# Mutations in a nanobody designed against BioG

The target is the biotin synthesis protein BioG from Porphyromonas.

Target sequence: MNTLLHQYSSDIKAERLLIYFTGWGTTPEVVGHLSVPEGWDYLTCWDYTTLKDGDLPDLSQYRKVIVVAWSMGVWAADKLAHLFPEDTYGVAINGTPLPMHNDYGIPDLIFQGTLDGLNDENRARFDRRMCGGKSLLALYQSFSARSTDDLRDELLSVYEQVKGLDASTPSLAWRKAYVGTKDLIVPPDNQTNYWSRFGTEVRILDDIGHYPFTLFATWDEVL

Starting nanobody, numbered sequentially along the chain: QVQLQESGGGLVQAGGSLRLSCAASGRTFIIALRAWFRQTPGKEREFVAAIFWDNGYTLYADSVKGRLTISRGNAKNTVSLQMNVLKPDDTAVYYCAAQVKSDRPYRRYWGQGTQVTVSS

This is the structural model for those sequences.
């Protein structure tokens, strides 16, 4: 897993950290317009091809940590929850800790088809389903792209780890989950099924697809 | 319950063509995805092609791109697989599949399969 730490100040150690886990096949550039709360350090995480405890920096300086995760990032953050301070909580966006599940995630045939059919053409079709409209797709396509082989390696690694997993109580304290009603990637009903079962507050985003971040200018609006 | 019926399999010479068809029937259901898989003896089922039912977007395995085409059939809830420039390596049992939205959970259905044999 790749990470990048953005320090609030070079002179003063921040005591507060926001950690962002991005979605499959993306980089943190897709949320680059969101301002970080004043006084907070900001750690961005992407590429879950390998997911090791040592991929996170030392968090011992931080008195408060909040996790925000999008799509596949929800699974990645939950898998690393043992590394966060005990009072850490999460905000999920268009995802669950079960990336492939017929009740709580992407349905298994759809997930397998996306993986097994992944190429340059089908990747572009996936992006269209994720964005849902020309303007949002054009914005999304303006970001730096990872290679299709890199995306395949990431999705395959996740598939092998999550196939046959049973639903269980999440490891992270997920306080809030945003669910887009037009999410064509992770079915909205499967997201609400998961979060309702495990007692997380659901925030419905009416008429919003899988990539919802143009709704916000600041992370404070999400948190 | 949803039932899937494949048709159009058979024996064909290398370089030839076949068109597979699969009809879905049963109680009222919402189709999310239709797919074709294939299997040779002693191997795992291999993805061939899929079509999203809401917008017609298609996915293809790299091994079949440019030779096989998945499309909606003329009949309601029918999917087709046009297979061109067939190779001996395309010999397999071809399975139709559907991902179906139900109350809970999403359900996966398989057809019984149709044999495709490509002789060199």
């Amino acid at each position: 897993m790749n990470t990048l730490l953005h320090q609030y100040s070079s002179d003063i150690k921040a005591e507060r950290l926001l950690i962002y886990f991005t979605g499959w096949g993306t980089t943190p550039e897709v949320v680059g317009h969101l301002s970080v709360p004043e006084g907070w350090d900001y750690l961005t995480c992407w590429d879950y091809t390998t997911l090791k405890d040592g991929d996170l920096p030392d968090l011992s300086q931080y008195r408060k940590v909040i996790v925000v995760a999008w799509s596949m990032g929800v699974w990645a953050a939950d898998k690393l929850a043992h590394l966060f301070p005990e009072d850490t909580y999460g905000v999920a966006i268009n995802g669950t800790p079960l990336p492939m599940h017929n009740d709580y995630g992407i349905p298994d045939l759809i997930f397998q088809g996306t993986l097994d059919g992944l190429n340059d053409e089908n990747r572009a079709r996936f992006d269209r389903r994720m964005c849902g409209g020309k303007s949002l797709l054009a914005l999304y396509q303006s970001f730096s792209a990872r290679s299709t082989d890199d995306l395949r390696d990431e999705l395959l690694s996740v598939y092998e780890q999550v196939k046959g997993l049973d639903a269980s109580t999440p490891s992270l304290a997920w306080r809030k989950a945003y669910v887009g009603t037009k999410d064509l990637i992770v079915p909205p009903d499967n997201q609400t099924n998961y979060w309702s079962r495990f007692g997380t507050e659901v925030r419905i985003l009416d008429d919003i697809g899988h990539y919802p971040f143009t709704l916000f200018a600041t992370w404070d609006e999400v948190l | 319950q949803v039932q899937l019926q494949e048709s159009g399999g058979g024996l064909v010479q290398a370089g030839g063509s076949l068109r597979l068809s699969c009809a879905a029937s049963g109680r009222t259901f919402i189709i999310a995805l239709r797919a074709w898989f294939r299997q040779t003896p002693g191997k795992e089922r291999e993805f061939v092609a899929a079509i999203f039912w809401d917008n017609g977007y298609t996915l293809y395995a790299d091994s079949v791109k440019g030779r096989l085409t998945i499309s909606r059939g003329n009949a309601k809830n029918t999917v087709s697989l046009q297979m061109n420039v067939l190779k001996p390596d395309d010999t397999a049992v071809y399975y139709c599949a559907a991902q179906v939205k139900s109350d809970r959970p999403y359900r996966r259905y398989w057809g019984q399969g149709t044999q495709v044999t490509v002789s060199s």

All structures and binding changes are computational predictions, not measurements.

## Step 1: tyrosine in place of Leu33

Tyrosine in place of Leu33, in the binder's CDR1 loop, is computed to be strongly unfavorable against the starting baseline. Leucine rests against target Leu109 and Ile110, whereas the variant cannot be placed reliably. The larger ring probably does not fit against this hydrophobic stretch of helix.

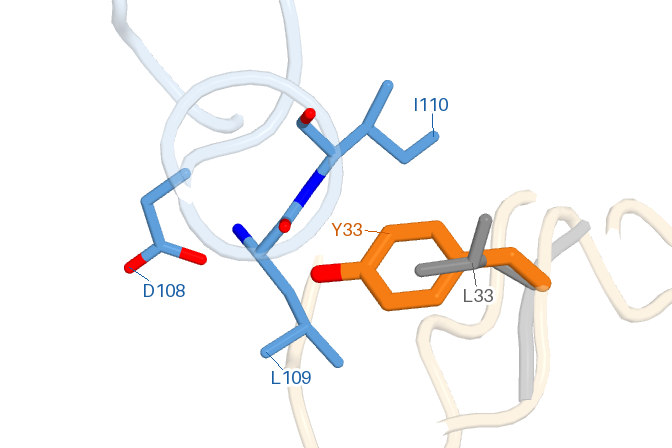
Tyrosine (orange) in place of Leu33 (gray), overlaid on the baseline pose, with target Asp108, Leu109 and Ile110 (blue). These views use one predicted model apiece and draw its polar contacts as dashes; some don't hold up in repeat predictions, and the text doesn't count them.

## Step 2: serine in place of Arg108

With serine in place of Arg108 in CDR3, predicted binding is improved, and the variant becomes the baseline. Arginine forms a salt bridge with target Asp108; serine instead hydrogen-bonds to target Asn102 and Asp108 and keeps the contact with Leu109. A compact polar group may fit well enough here to outweigh the lost charge pair.

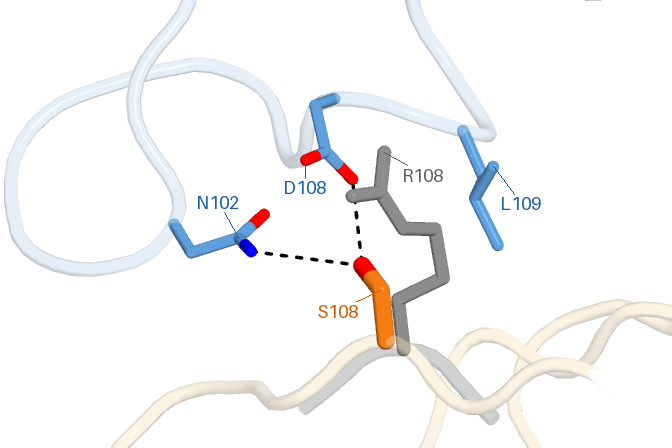
Serine in place of Arg108, with target Asn102, Asp108 and Leu109.

## Step 3: leucine in place of Ala97

Leucine in place of Ala97, at the base of CDR3, greatly reduces predicted binding. Alanine only grazes target Leu109, and enlarging it leaves no dependable model of the complex, which suggests there is little spare room.

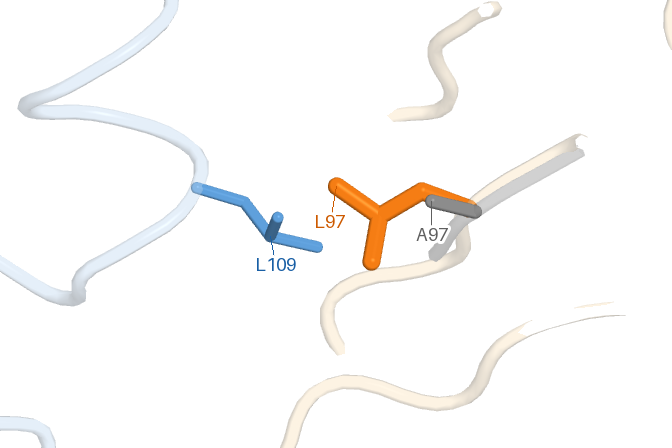
Leucine in place of Ala97, overlaid on the baseline pose, with target Leu109.

## Step 4: histidine in place of Arg107

Histidine in place of Arg107 in CDR3 is computed to be highly unfavorable. Arginine pairs with target Asp103, but the shorter, mostly neutral histidine makes no lasting contact. Hydrogen bonds from binder Thr58 to target Arg125 and from binder Ser108 to target Asn102 also disappear, so the cost may extend beyond the salt bridge.

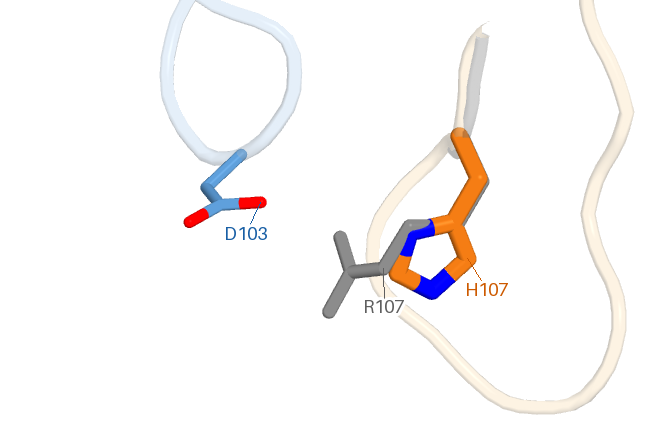
Histidine in place of Arg107, with target Asp103.

## Step 5: arginine in place of Pro105

Arginine in place of Pro105 in CDR3 is computed to be favorable and joins the baseline. Proline merely lies against target Asp103, while arginine forms a salt bridge with it. Binder Arg104 also gains a bridge to target Asp189, although binder Ser108 loses its hydrogen bond to target Asp108. Better charge pairing is the likely benefit.

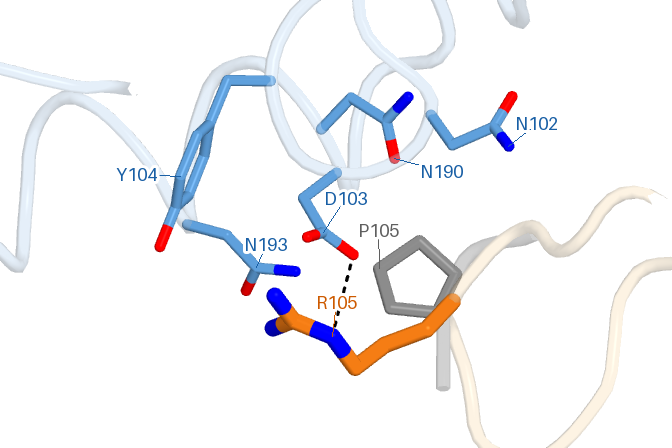
Arginine in place of Pro105, with target Asn102, Asp103, Tyr104, Asn190 and Asn193.

## Step 6: arginine in place of Leu33

With arginine in place of Leu33 in CDR1, predicted binding is sharply reduced. Leucine contacts target Ile110, and the variant has no reliable bound arrangement. Together with the tyrosine result, this suggests that the site excludes larger, more polar side chains.

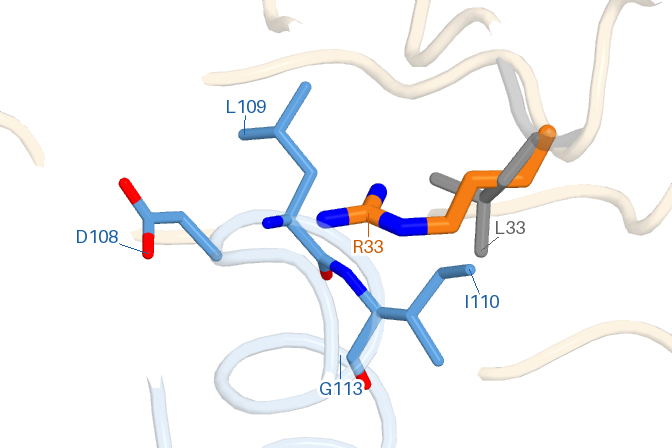
Arginine in place of Leu33, overlaid on the baseline pose, with target Asp108, Leu109, Ile110 and Gly113.

## Step 7: tyrosine in place of Lys101

Tyrosine in place of Lys101 in CDR3 leaves predicted binding essentially unchanged, and the baseline stands. A hydrogen bond to target Asp189 replaces a salt bridge with the same residue, apparently an even exchange.

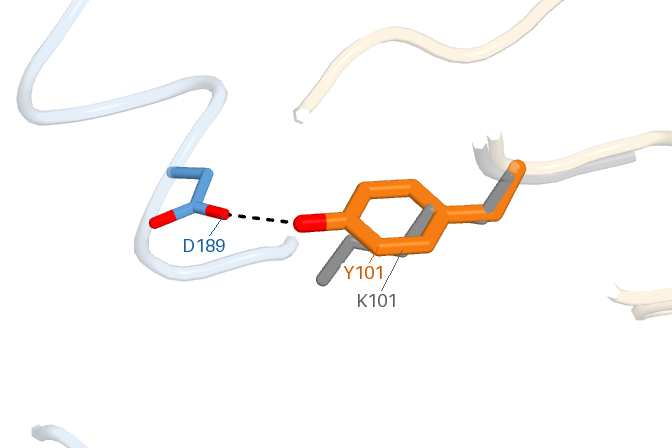
Tyrosine in place of Lys101, with target Asp189.

## Step 8: tyrosine, methionine and serine in place of Ala97, Ala98 and Tyr106

Tyrosine in place of Ala97, methionine in place of Ala98 and serine in place of Tyr106, all in CDR3, are together computed to be strongly unfavorable. In the baseline, Ala97 contacts target Leu109, Ala98 brushes it, and Tyr106 lies against target Asn102, Pro107, Pro187 and Asn190. The variant cannot be positioned with confidence. Crowding and loss of the aromatic ring are both plausible causes, but this step cannot separate them.

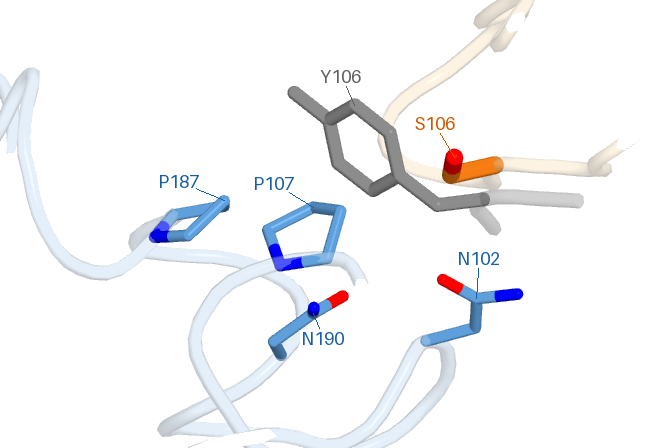
Serine in place of Tyr106, overlaid on the baseline pose, with target Asn102, Pro107, Pro187 and Asn190.

## Step 9: leucine in place of Tyr57

With leucine in place of Tyr57 in CDR2, predicted binding is about the same, so the baseline keeps tyrosine. Both side chains lean on target Arg125, suggesting that this contact needs no aromatic ring.

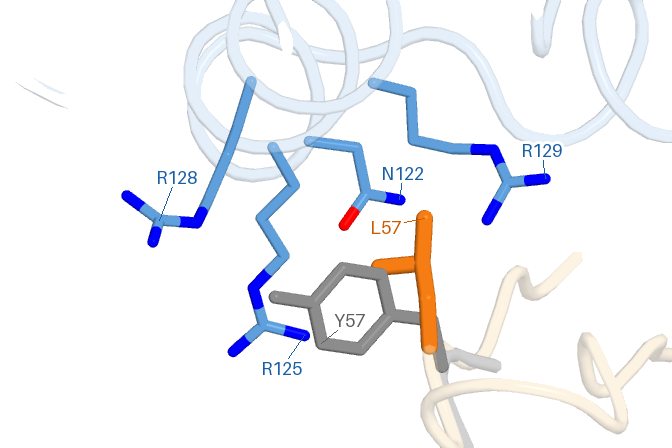
Leucine in place of Tyr57, with target Asn122, Arg125, Arg128 and Arg129.

## Step 10: aspartate, leucine and tyrosine in place of Asn55, Tyr57 and Lys101

Combining aspartate in place of Asn55, leucine in place of Tyr57 and tyrosine in place of Lys101 improves predicted binding, and all three enter the baseline. In CDR2, Asp55 forms a salt bridge with target Arg129, which asparagine hardly reaches, and Leu57 extends the contact with target Arg125 to Phe126 and Arg129. In CDR3, Tyr101 again trades a salt bridge for a hydrogen bond to target Asp189. Because the latter two mutations are neutral singly, the new charge pair is a plausible contributor, but Asp55 is not tested alone.

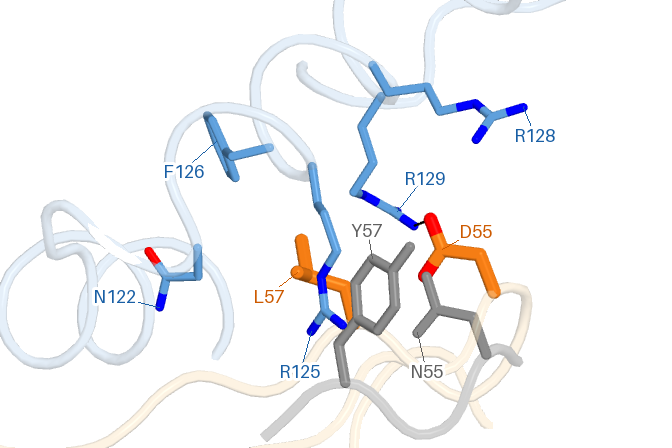
Leucine in place of Tyr57 and aspartate in place of Asn55, with target Arg125, Phe126 and Arg129.

## Step 11: glycine in place of Ala32

Glycine in place of Ala32 in CDR1 is computed to be very unfavorable. A faint contact with target Ile110 vanishes, and binder Leu59 shifts from target Gly117 to Asn122. These small changes do not explain so large an effect; added backbone flexibility may contribute.

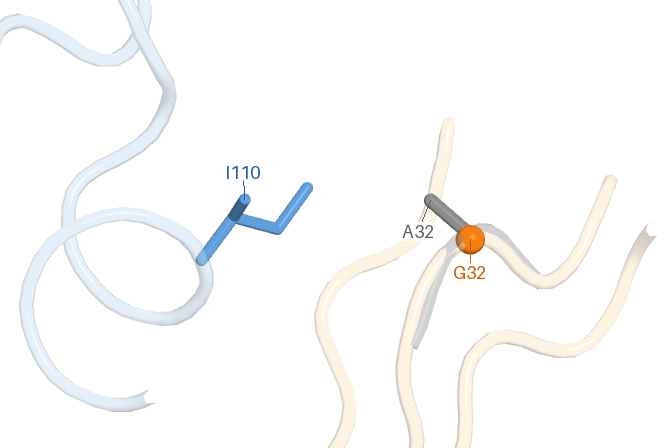
Glycine in place of Ala32, with target Ile110.

## Step 12: glutamate in place of Leu59

Glutamate in place of Leu59 in CDR2 reduces predicted binding. Leucine covers target Gly113 and Gly117, a flat patch of helix. Glutamate keeps the Gly117 contact and hydrogen-bonds to target Asn122, but binder Phe47 loses target Gly113, and binder Phe52 loses target Ile110 and Arg129. The polar gain apparently fails to repay the lost packing.

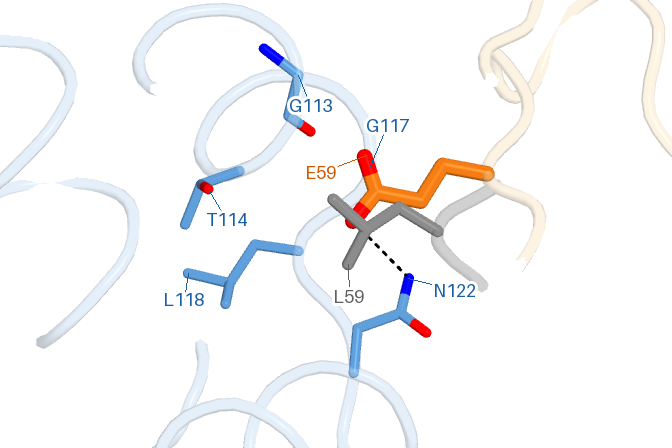
Glutamate in place of Leu59, with target Gly113, Gly117 and Asn122.

## Step 13: lysine in place of Leu59

With lysine in place of Leu59, predicted binding is greatly reduced. Lysine gives up target Gly117 and hydrogen-bonds to the backbone of target Gly113 and Thr114, while binder Phe47 and Phe52 lose the same contacts as with glutamate. Since both charges are unfavorable, the position probably suits a nonpolar side chain.

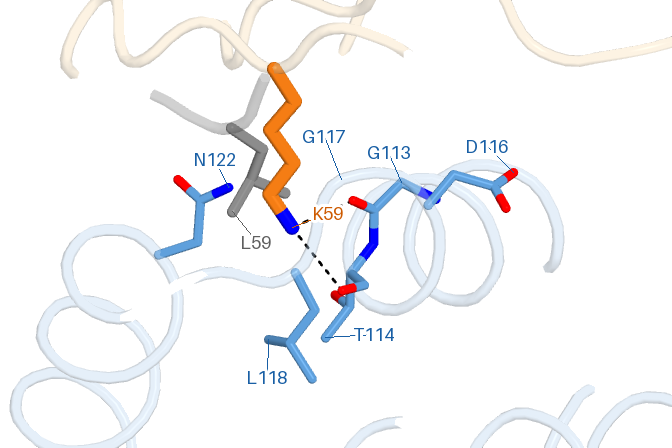
Lysine in place of Leu59, with target Gly113, Thr114, Gly117 and Asn122.

## Step 14: isoleucine, glutamate and aspartate in place of Leu33, Asp54 and Ser108

Isoleucine in place of Leu33, glutamate in place of Asp54 and aspartate in place of Ser108 are jointly computed to be strongly unfavorable. Isoleucine preserves the contact with target Ile110, but glutamate, in CDR2, loses the salt bridge to target Arg129. The new aspartate hydrogen-bonds to target Asn102 yet puts negative charge beside target Asp108, serine's former partner. The lost bridge and the repulsion could each matter, though no mutation is isolated.

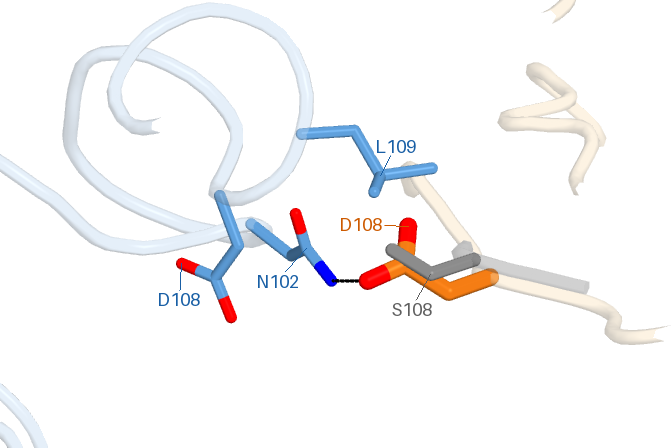
Aspartate in place of Ser108, with target Asn102, Asp108 and Leu109.

## Step 15: tyrosine in place of Arg104

Tyrosine in place of Arg104 in CDR3 leaves predicted binding effectively unchanged and is not retained. The salt bridge to target Asp189 gives way to a glancing contact with target Asn193, so that bridge appears dispensable.

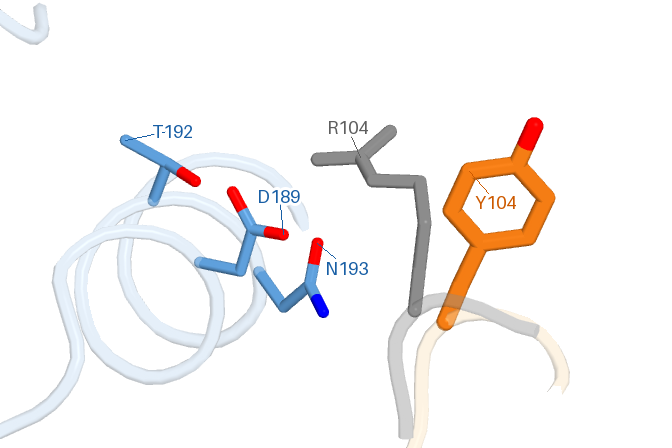
Tyrosine in place of Arg104, with target Asp189, Thr192 and Asn193.

## The combined mutations

The best design is the baseline from step 10, carrying Asp55, Leu57, Tyr101, Arg105 and Ser108. Its predicted binding is greatly improved over the start, and its interface is modelled with confidence.

Final sequence: QVQLQESGGGLVQAGGSLRLSCAASGRTFIIALRAWFRQTPGKEREFVAAIFWDDGLTLYADSVKGRLTISRGNAKNTVSLQMNVLKPDDTAVYYCAAQVYSDRRYRSYWGQGTQVTVSS

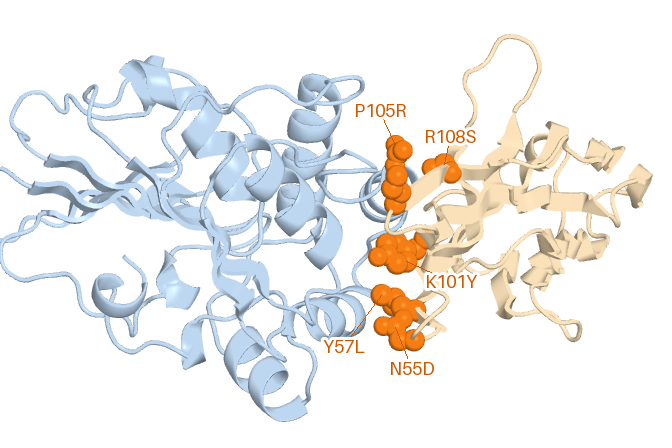
The final complex, with the target pale blue, the binder pale orange and side chains that differ from the start as orange spheres.

## What the predictions favor

Along the target helix from Leu109 to Gly117, the predictions favor a close-fitting nonpolar surface, supplied by binder Leu33, Phe37, Phe47, Phe52, Leu59 and a small Ala97. Around target Arg129, they favor short acidic side chains at binder positions 54 and 55, with Leu57 alongside. In CDR3, they favor arginine at 105 and 107, each modelled at some stage as pairing with target Asp103, and serine at 108. Binder Gln99 and Tyr106 cover the region around target Pro107, while binder positions 101 and 104 tolerate tyrosine.

The predictions argue against bulkier residues at binder positions 33 and 97, either charge at 59, and glycine at 32. Less certainly, because the mutations come in groups, they also discourage lengthening Asp54, removing the Tyr106 ring or placing an acid next to target Asp108.